Biochemist: The target is a phage head-tail adaptor from Fusobacterium.

Target sequence: MNHKAVLERTYIATAKVYGYEKVKEKGITKNKEIVLIEQLKCRIDYETITGTEQGNLGKVYQQVILFCNPDIRIPPNSKIEVTQLGRTETYWSSGKPAVYSSHQEIILQVKEVA

Starting binder: NSEELKEALIKLIEEEGKPFRKKLKEAKKKSGKKKKEIKKRLKERIRRILSYLLEAFAENPELVSIIEKRMKKV

Computed backbone of the complex, before any changes:
């Protein structure tokens, strides 16, 4: 058993990861949602962030972070449905993952519905 | 087997410590409030991972002992 596998035993969630591909239907190009990963072992946790940059100074917010195997490739802006502790939430991957030898940390966001 | 699992756990704890020590070294070049914030976040990350391991291995006293010993150093 290697150290990645030891940490994976802490992953209590599963996620369904979506992507998009362009398809042409009746002469119209559309983005079709596809499933990239059916069941991703992972964990969701939260980090409290205090804004220190211009425009966000002094603001406090929670950042949602997904933990998973570092060899998994998730494109930016991927839709991710995560089920943890009996609750399912929808997020989108954001930014560049922080990749370590035993896991990676991916920032997740909740998009506003207009 | 339990020996392989114990060795893999020790390796995991070491590997998760390396990037934090590197970032802590870089943070020492900062001053004041920013240095304090970086150190706080690094310690919280280490403690979070160790607490996940305690949850996962709660029924194995030998592994719990290893994890708790490391947690006291944080």
């Amino acid at each position: 058993m290697n150290h990645k596998a030891v940490l994976e035993r802490t992953y209590i969630a599963t996620a369904k990861v979506y992507g998009y591909e362009k398809v042409k239907e009746k002469g119209i190009t559309k983005n079709k949602e596809i499933v990239l990963i059916e069941q991703l072992k992972c964990r969701i946790d939260y980090e409290t962030i205090t804004g220190t940059e211009q425009g966000n100074l002094g603001k406090v917010y929670q950042q949602v972070i997904l933990f998973c195997n570092p060899d998994i490739r998730i494109p930016p802006n991927s839709k991710i449905e995560v089920t943890q502790l009996g609750r399912t939430e929808t997020y989108w991957s954001s930014g560049k993952p922080a990749v370590y030898s035993s896991h990676q940390e991916i920032i997740l966001q909740v998009k506003e519905v207009a | 087997n339990s020996e392989e699992l114990k060795e893999a756990l020790i390796k995991l704890i070491e590997e998760e410590g390396k990037p934090f020590r590197k970032k802590l070294k870089e943070a020492k070049k900062k001053s004041g409030k920013k240095k304090k914030e970086i150190k706080k976040r690094l310690k919280e990350r280490i403690r979070r991972i160790l607490s996940y391991l305690l949850e996962a291995f709660a029924e194995n006293p030998e592994l719990v002992s290893i994890i708790e010993k490391r947690m006291k150093k944080v």

Structural biologist: Every structure and outcome here is a computed prediction, not a laboratory measurement.

Biochemist: Would glutamine in place of the binder's Lys34 tighten or loosen its grip?

Structural biologist: Neither, the prediction suggests. Neither residue makes a lasting target contact from this spot in the second helix. The binder's Arg45 stops packing against target Glu105, at no apparent cost. The starting binder remains the working design.

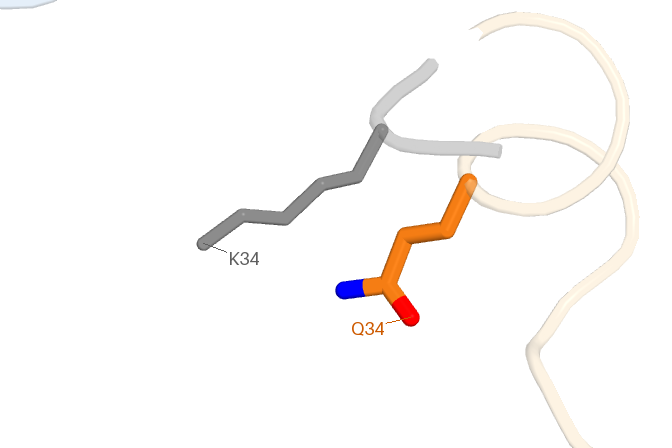
Glutamine (orange) in place of Lys34 (gray), with no target residue (blue in other close-ups) near enough to draw. The close-ups each come from a single predicted structure, whose polar contacts are dashed; only those that persist from model to model count as bonds in the text.

Biochemist: Gain, loss or no change from leucine in place of Ala8?

Structural biologist: A predicted loss. Alanine, in the first helix, only grazes the target, while leucine rests against its Met1, Asn2 and Val6. But the binder's Leu5, Lys11 and Glu15 lose contacts, so the added bulk may displace its neighbours.

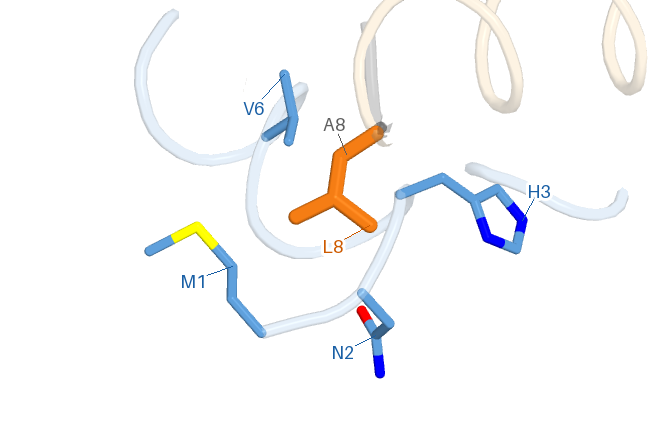
Leucine in place of Ala8, with target Met1, Asn2, His3 and Val6.

Biochemist: Should histidine in place of Glu15 bind better or worse?

Structural biologist: Worse; predicted binding drops. Glu15 lies against target His3 and hydrogen-bonds to Ser101. Histidine may fail to reproduce that arrangement, but the variant cannot be placed reliably enough to tell.

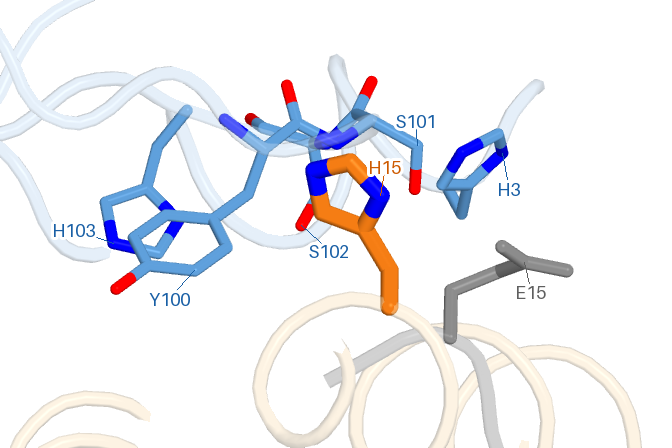
Histidine in place of Glu15, overlaid on the earlier pose, with target His3, Tyr100 and Ser101.

Biochemist: Does affinity rise or fall with tyrosine in place of Lys11 and glutamate in place of Arg45?

Structural biologist: Predicted affinity falls sharply. Lys11 touches target His3, while Arg45 meets Tyr100 and forms a salt bridge with Glu105. The variant's position is uncertain. Repulsion between the new glutamate and Glu105 is plausible, but neither substitution can be blamed separately.

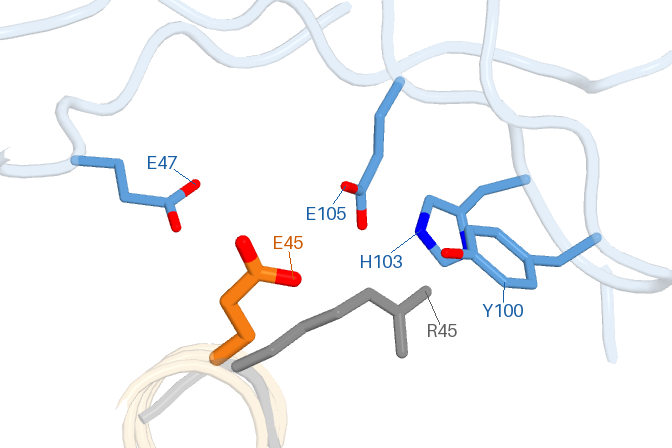
Glutamate in place of Arg45, overlaid on the earlier pose, with target Glu47, Tyr100 and Glu105.

Biochemist: How does phenylalanine in place of Leu5, with glycine in place of Ala56, stack up against the working design?

Structural biologist: Behind it, as modelled. Position 5 trades target Met1 for Val6, and position 56 trades packing on Thr10 for a backbone hydrogen bond to Arg9. The binder shifts, gaining some contacts while its Leu12 and Glu15 leave target His3. Either the larger ring or glycine's flexibility could be responsible.

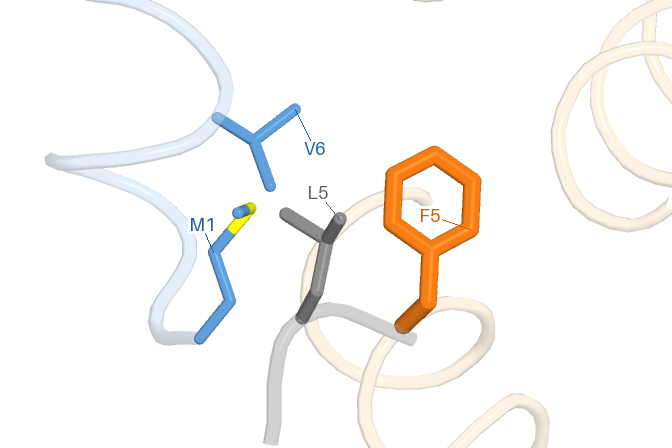
Phenylalanine in place of Leu5, with target Met1 and Val6 and the old binder overlaid on the new pose.

Biochemist: Would tyrosine in place of Leu12 tighten or loosen the hold?

Structural biologist: Loosen it, by prediction. Leu12 nestles among target His3, Val6 and Leu7. The variant has no dependable placement; perhaps a large ring fits this mostly nonpolar patch poorly.

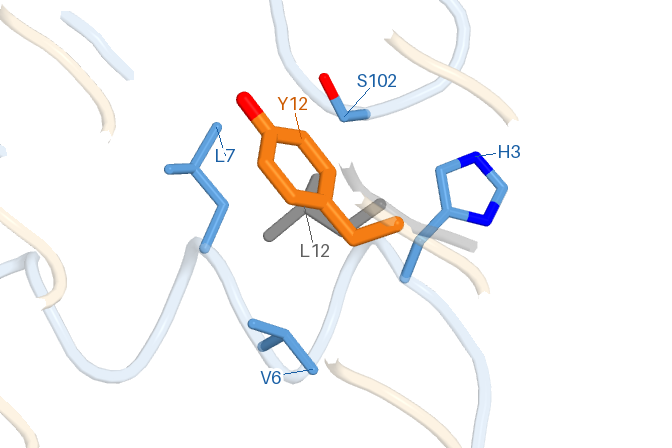
Tyrosine in place of Leu12, with target His3, Val6, Leu7 and Ser102.

Biochemist: Gain or loss from glutamine in place of Glu55?

Structural biologist: A computed loss. Glu55 forms a salt bridge with target Arg43, whereas glutamine finds no stable partner. The two are similar in size, so the charge probably matters.

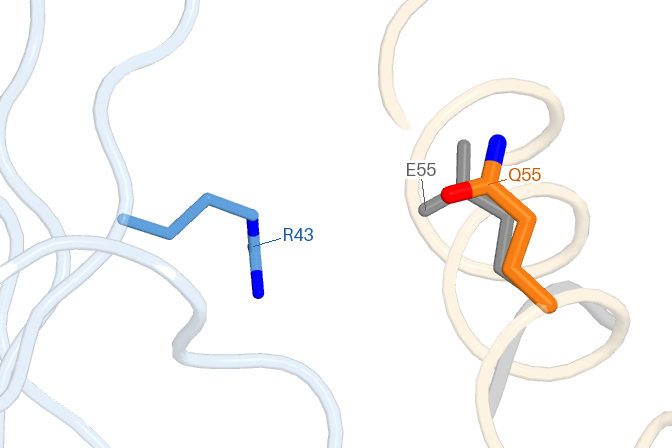
Glutamine in place of Glu55, with target Arg43.

Biochemist: If I ordered histidine in place of Phe57, should I expect better or worse binding?

Structural biologist: Expect far worse. Phe57 lies against target Val6 and Arg9. The variant's pose is unresolved, but a smaller, more polar ring would probably cover that surface less well.

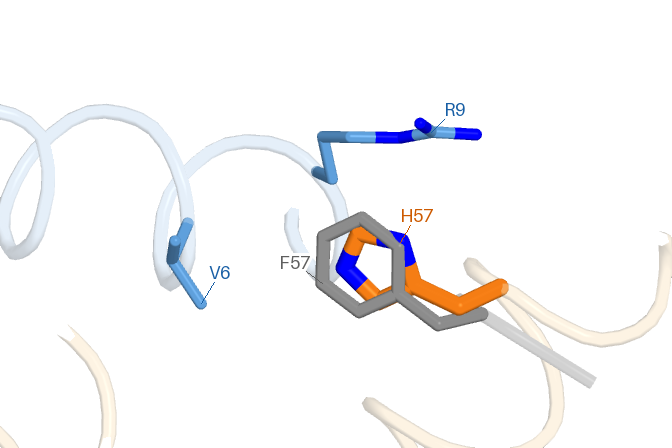
Histidine in place of Phe57, with target Val6 and Arg9.

Biochemist: Explain whether tryptophan in place of Tyr52 gains or loses affinity.

Structural biologist: It gains a great deal of predicted affinity. Both residues pack from the second helix against target Thr10, Arg43 and Asp45. Tryptophan gives up the hydrogen bond to Asp45 but reaches Phe67, and its broader aromatic surface likely outweighs that loss. This becomes the working design.

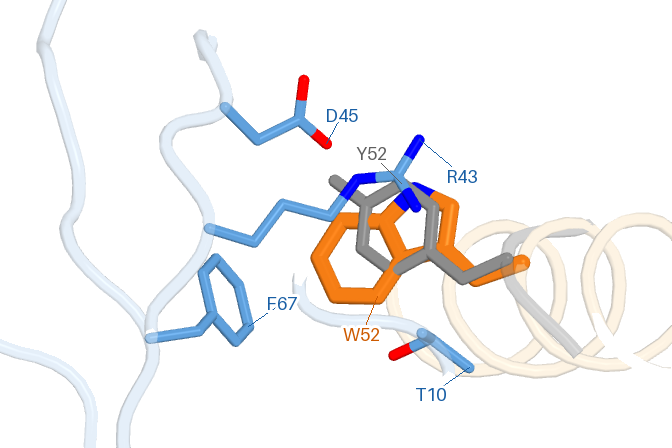
Tryptophan in place of Tyr52, with target Thr10, Arg43, Asp45 and Phe67.

Biochemist: Where does aspartate in place of Glu15 stand against that design?

Structural biologist: Behind it in predicted binding. Aspartate keeps the bond to target Ser101 and adds contacts with Ser102 and Tyr100, but leaves His3. The binder's Glu16 also loses its bond to Ser102 and sits near the target's like-charged Glu105, which may offset the gains.

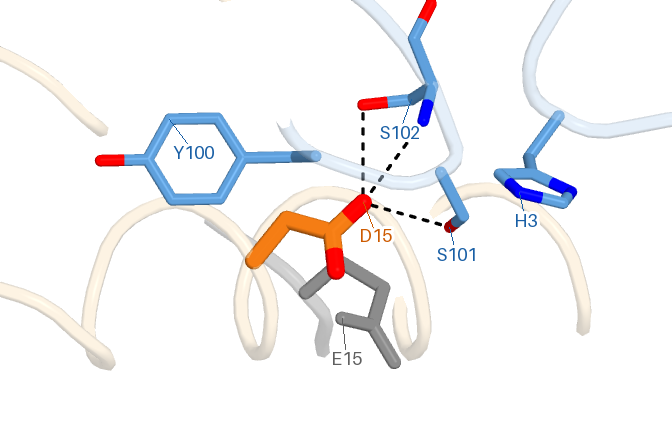
Aspartate in place of Glu15, with target His3, Tyr100, Ser101 and Ser102 and the old binder overlaid on the new pose.

Biochemist: Would lysine in place of Arg45 strengthen or weaken the grip?

Structural biologist: Strengthen it, as modelled. In the working design, Arg45 pairs with target Glu47 and Glu105; lysine keeps only the Glu105 bridge. Elsewhere, the binder's Lys23, Ile49 and Ala56 gain contacts with target Tyr100, Phe67 and Arg9, respectively. A slimmer positive side chain may let the helices settle better. Lysine is carried forward.

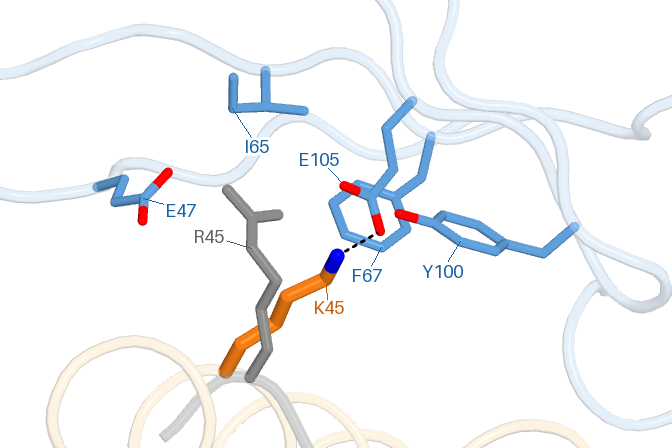
Lysine in place of Arg45, with target Glu47, Phe67, Tyr100 and Glu105.

Biochemist: Gain, loss or no change from glutamine in place of Phe57?

Structural biologist: A large predicted loss. Glutamine leaves target Val6 and merely brushes Arg9, and the binder's Leu12 loses Val6 too. Together with the histidine trial, this suggests a need for a large hydrophobic side chain.

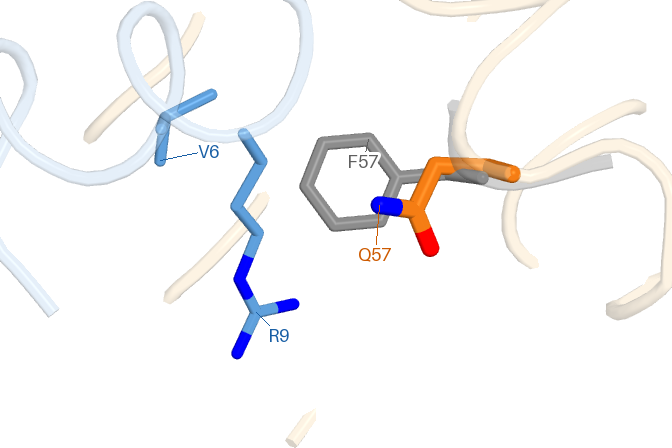
Glutamine in place of Phe57, with target Val6 and Arg9.

Biochemist: Would a binder with methionine in place of Glu15 bind better or worse?

Structural biologist: Worse, the prediction says. Methionine still touches target His3 but loses the Ser101 hydrogen bond. Aspartate does the reverse, so glutamate seems to supply both the reach and the polar tip.

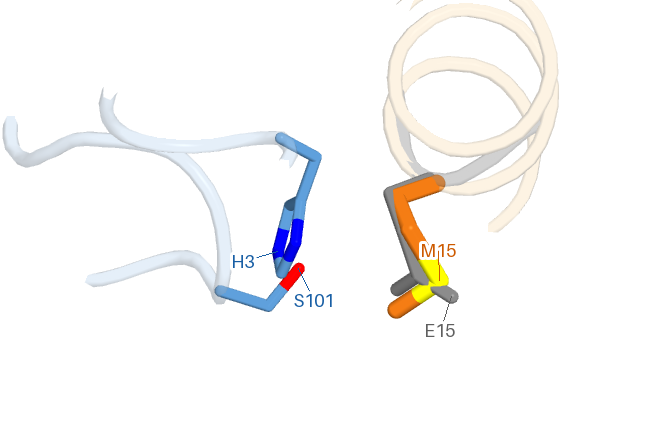
Methionine in place of Glu15, with target His3 and Ser101.

Biochemist: Is affinity gained or lost with isoleucine in place of Pro19 and glutamine in place of Lys34?

Structural biologist: Predicted affinity rises, and both join the working design. Isoleucine rests on target Tyr100 as proline does, and may suit the first helix better. Position 34, previously unengaged, now hydrogen-bonds to target Glu53. The binder's Lys33 and Glu37 reach target Thr52 and Thr50, though its Arg41 loses a salt bridge to Glu47. Gln34 alone is neutral in the starting binder, which points toward Ile19 or the combination, but the background has changed.

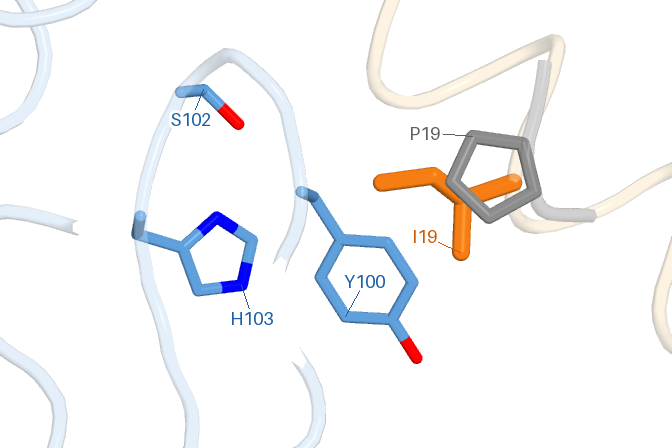
Isoleucine in place of Pro19, with target Tyr100, Ser102 and His103.

Biochemist: How does glycine in place of Ser31, with methionine in place of Ile49, compare?

Structural biologist: Roughly level in predicted binding, so neither is kept. Position 31, in the binder's loop, has no lasting target contact either way. Methionine retains target Phe67 and adds Leu7, and the Arg41 bridge returns. However, the binder's Glu16 and Glu37 lose target His103 and Thr50, perhaps cancelling the benefit.

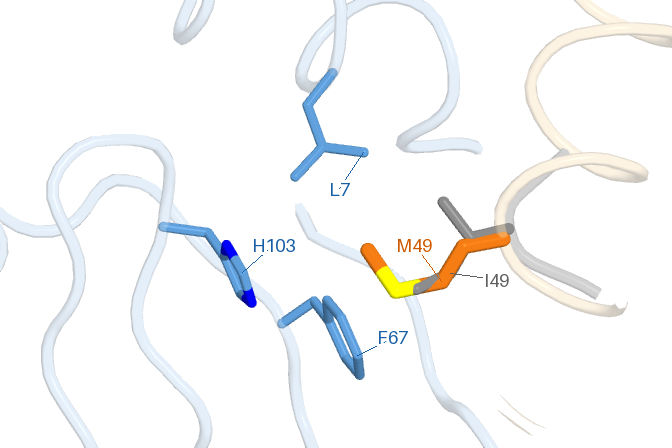
Methionine in place of Ile49, with target Leu7, Phe67 and His103.

Biochemist: Would phenylalanine in place of Leu12, with aspartate in place of Glu16, tighten or loosen the grip?

Structural biologist: Loosen it, as computed. Phenylalanine keeps target Leu7 and meets Ser102, but leaves His3 and Val6. Aspartate, possibly too short, loses glutamate's hydrogen bonds to Ser102 and His103. Either substitution could account for the drop.

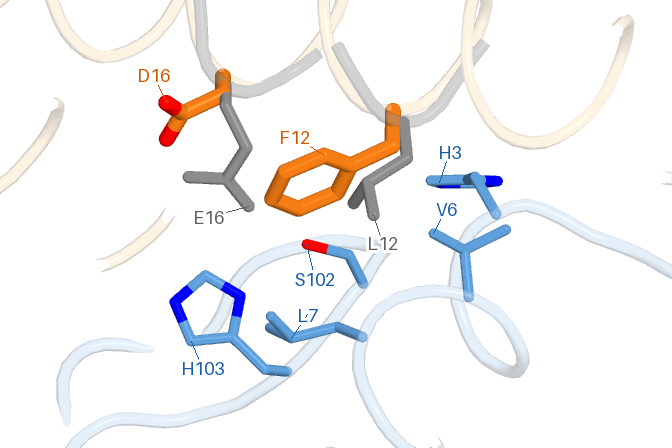
Phenylalanine in place of Leu12 and aspartate in place of Glu16, with target His3, Val6, Leu7, Ser102 and His103.

Biochemist: Which design is best overall?

Structural biologist: The one carrying Ile19, Gln34, Lys45 and Trp52. Its interface is confidently modelled, and it is predicted to bind far better than the starting binder.

Final sequence: NSEELKEALIKLIEEEGKIFRKKLKEAKKKSGKQKKEIKKRLKEKIRRILSWLLEAFAENPELVSIIEKRMKKV

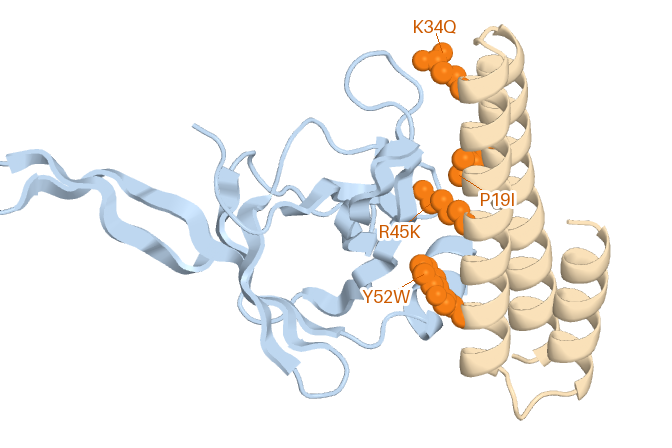
The final complex, with the target pale blue, the binder pale orange and the substituted side chains as orange spheres.

Biochemist: What does this target want from a binder?

Structural biologist: On the binder's second helix, the predictions favor a broad aromatic at 52 reaching target Phe67, and phenylalanine at 57 covering Val6 and Arg9. They also favor complementary charges: lysine at 45 facing target Glu105, and glutamate at 55 facing Arg43.

On the first helix, they favor a small residue at 8, leucine at 12 against the target's opening helix, and glutamate at 15 spanning His3 and Ser101. Support for the binder's Glu16, Ile19 and Gln34 comes only from paired substitutions.

They disfavor polar replacements at 57, losing the charge at 55, extra bulk at 8, aromatic rings at 12 and, less certainly, an acid at 45.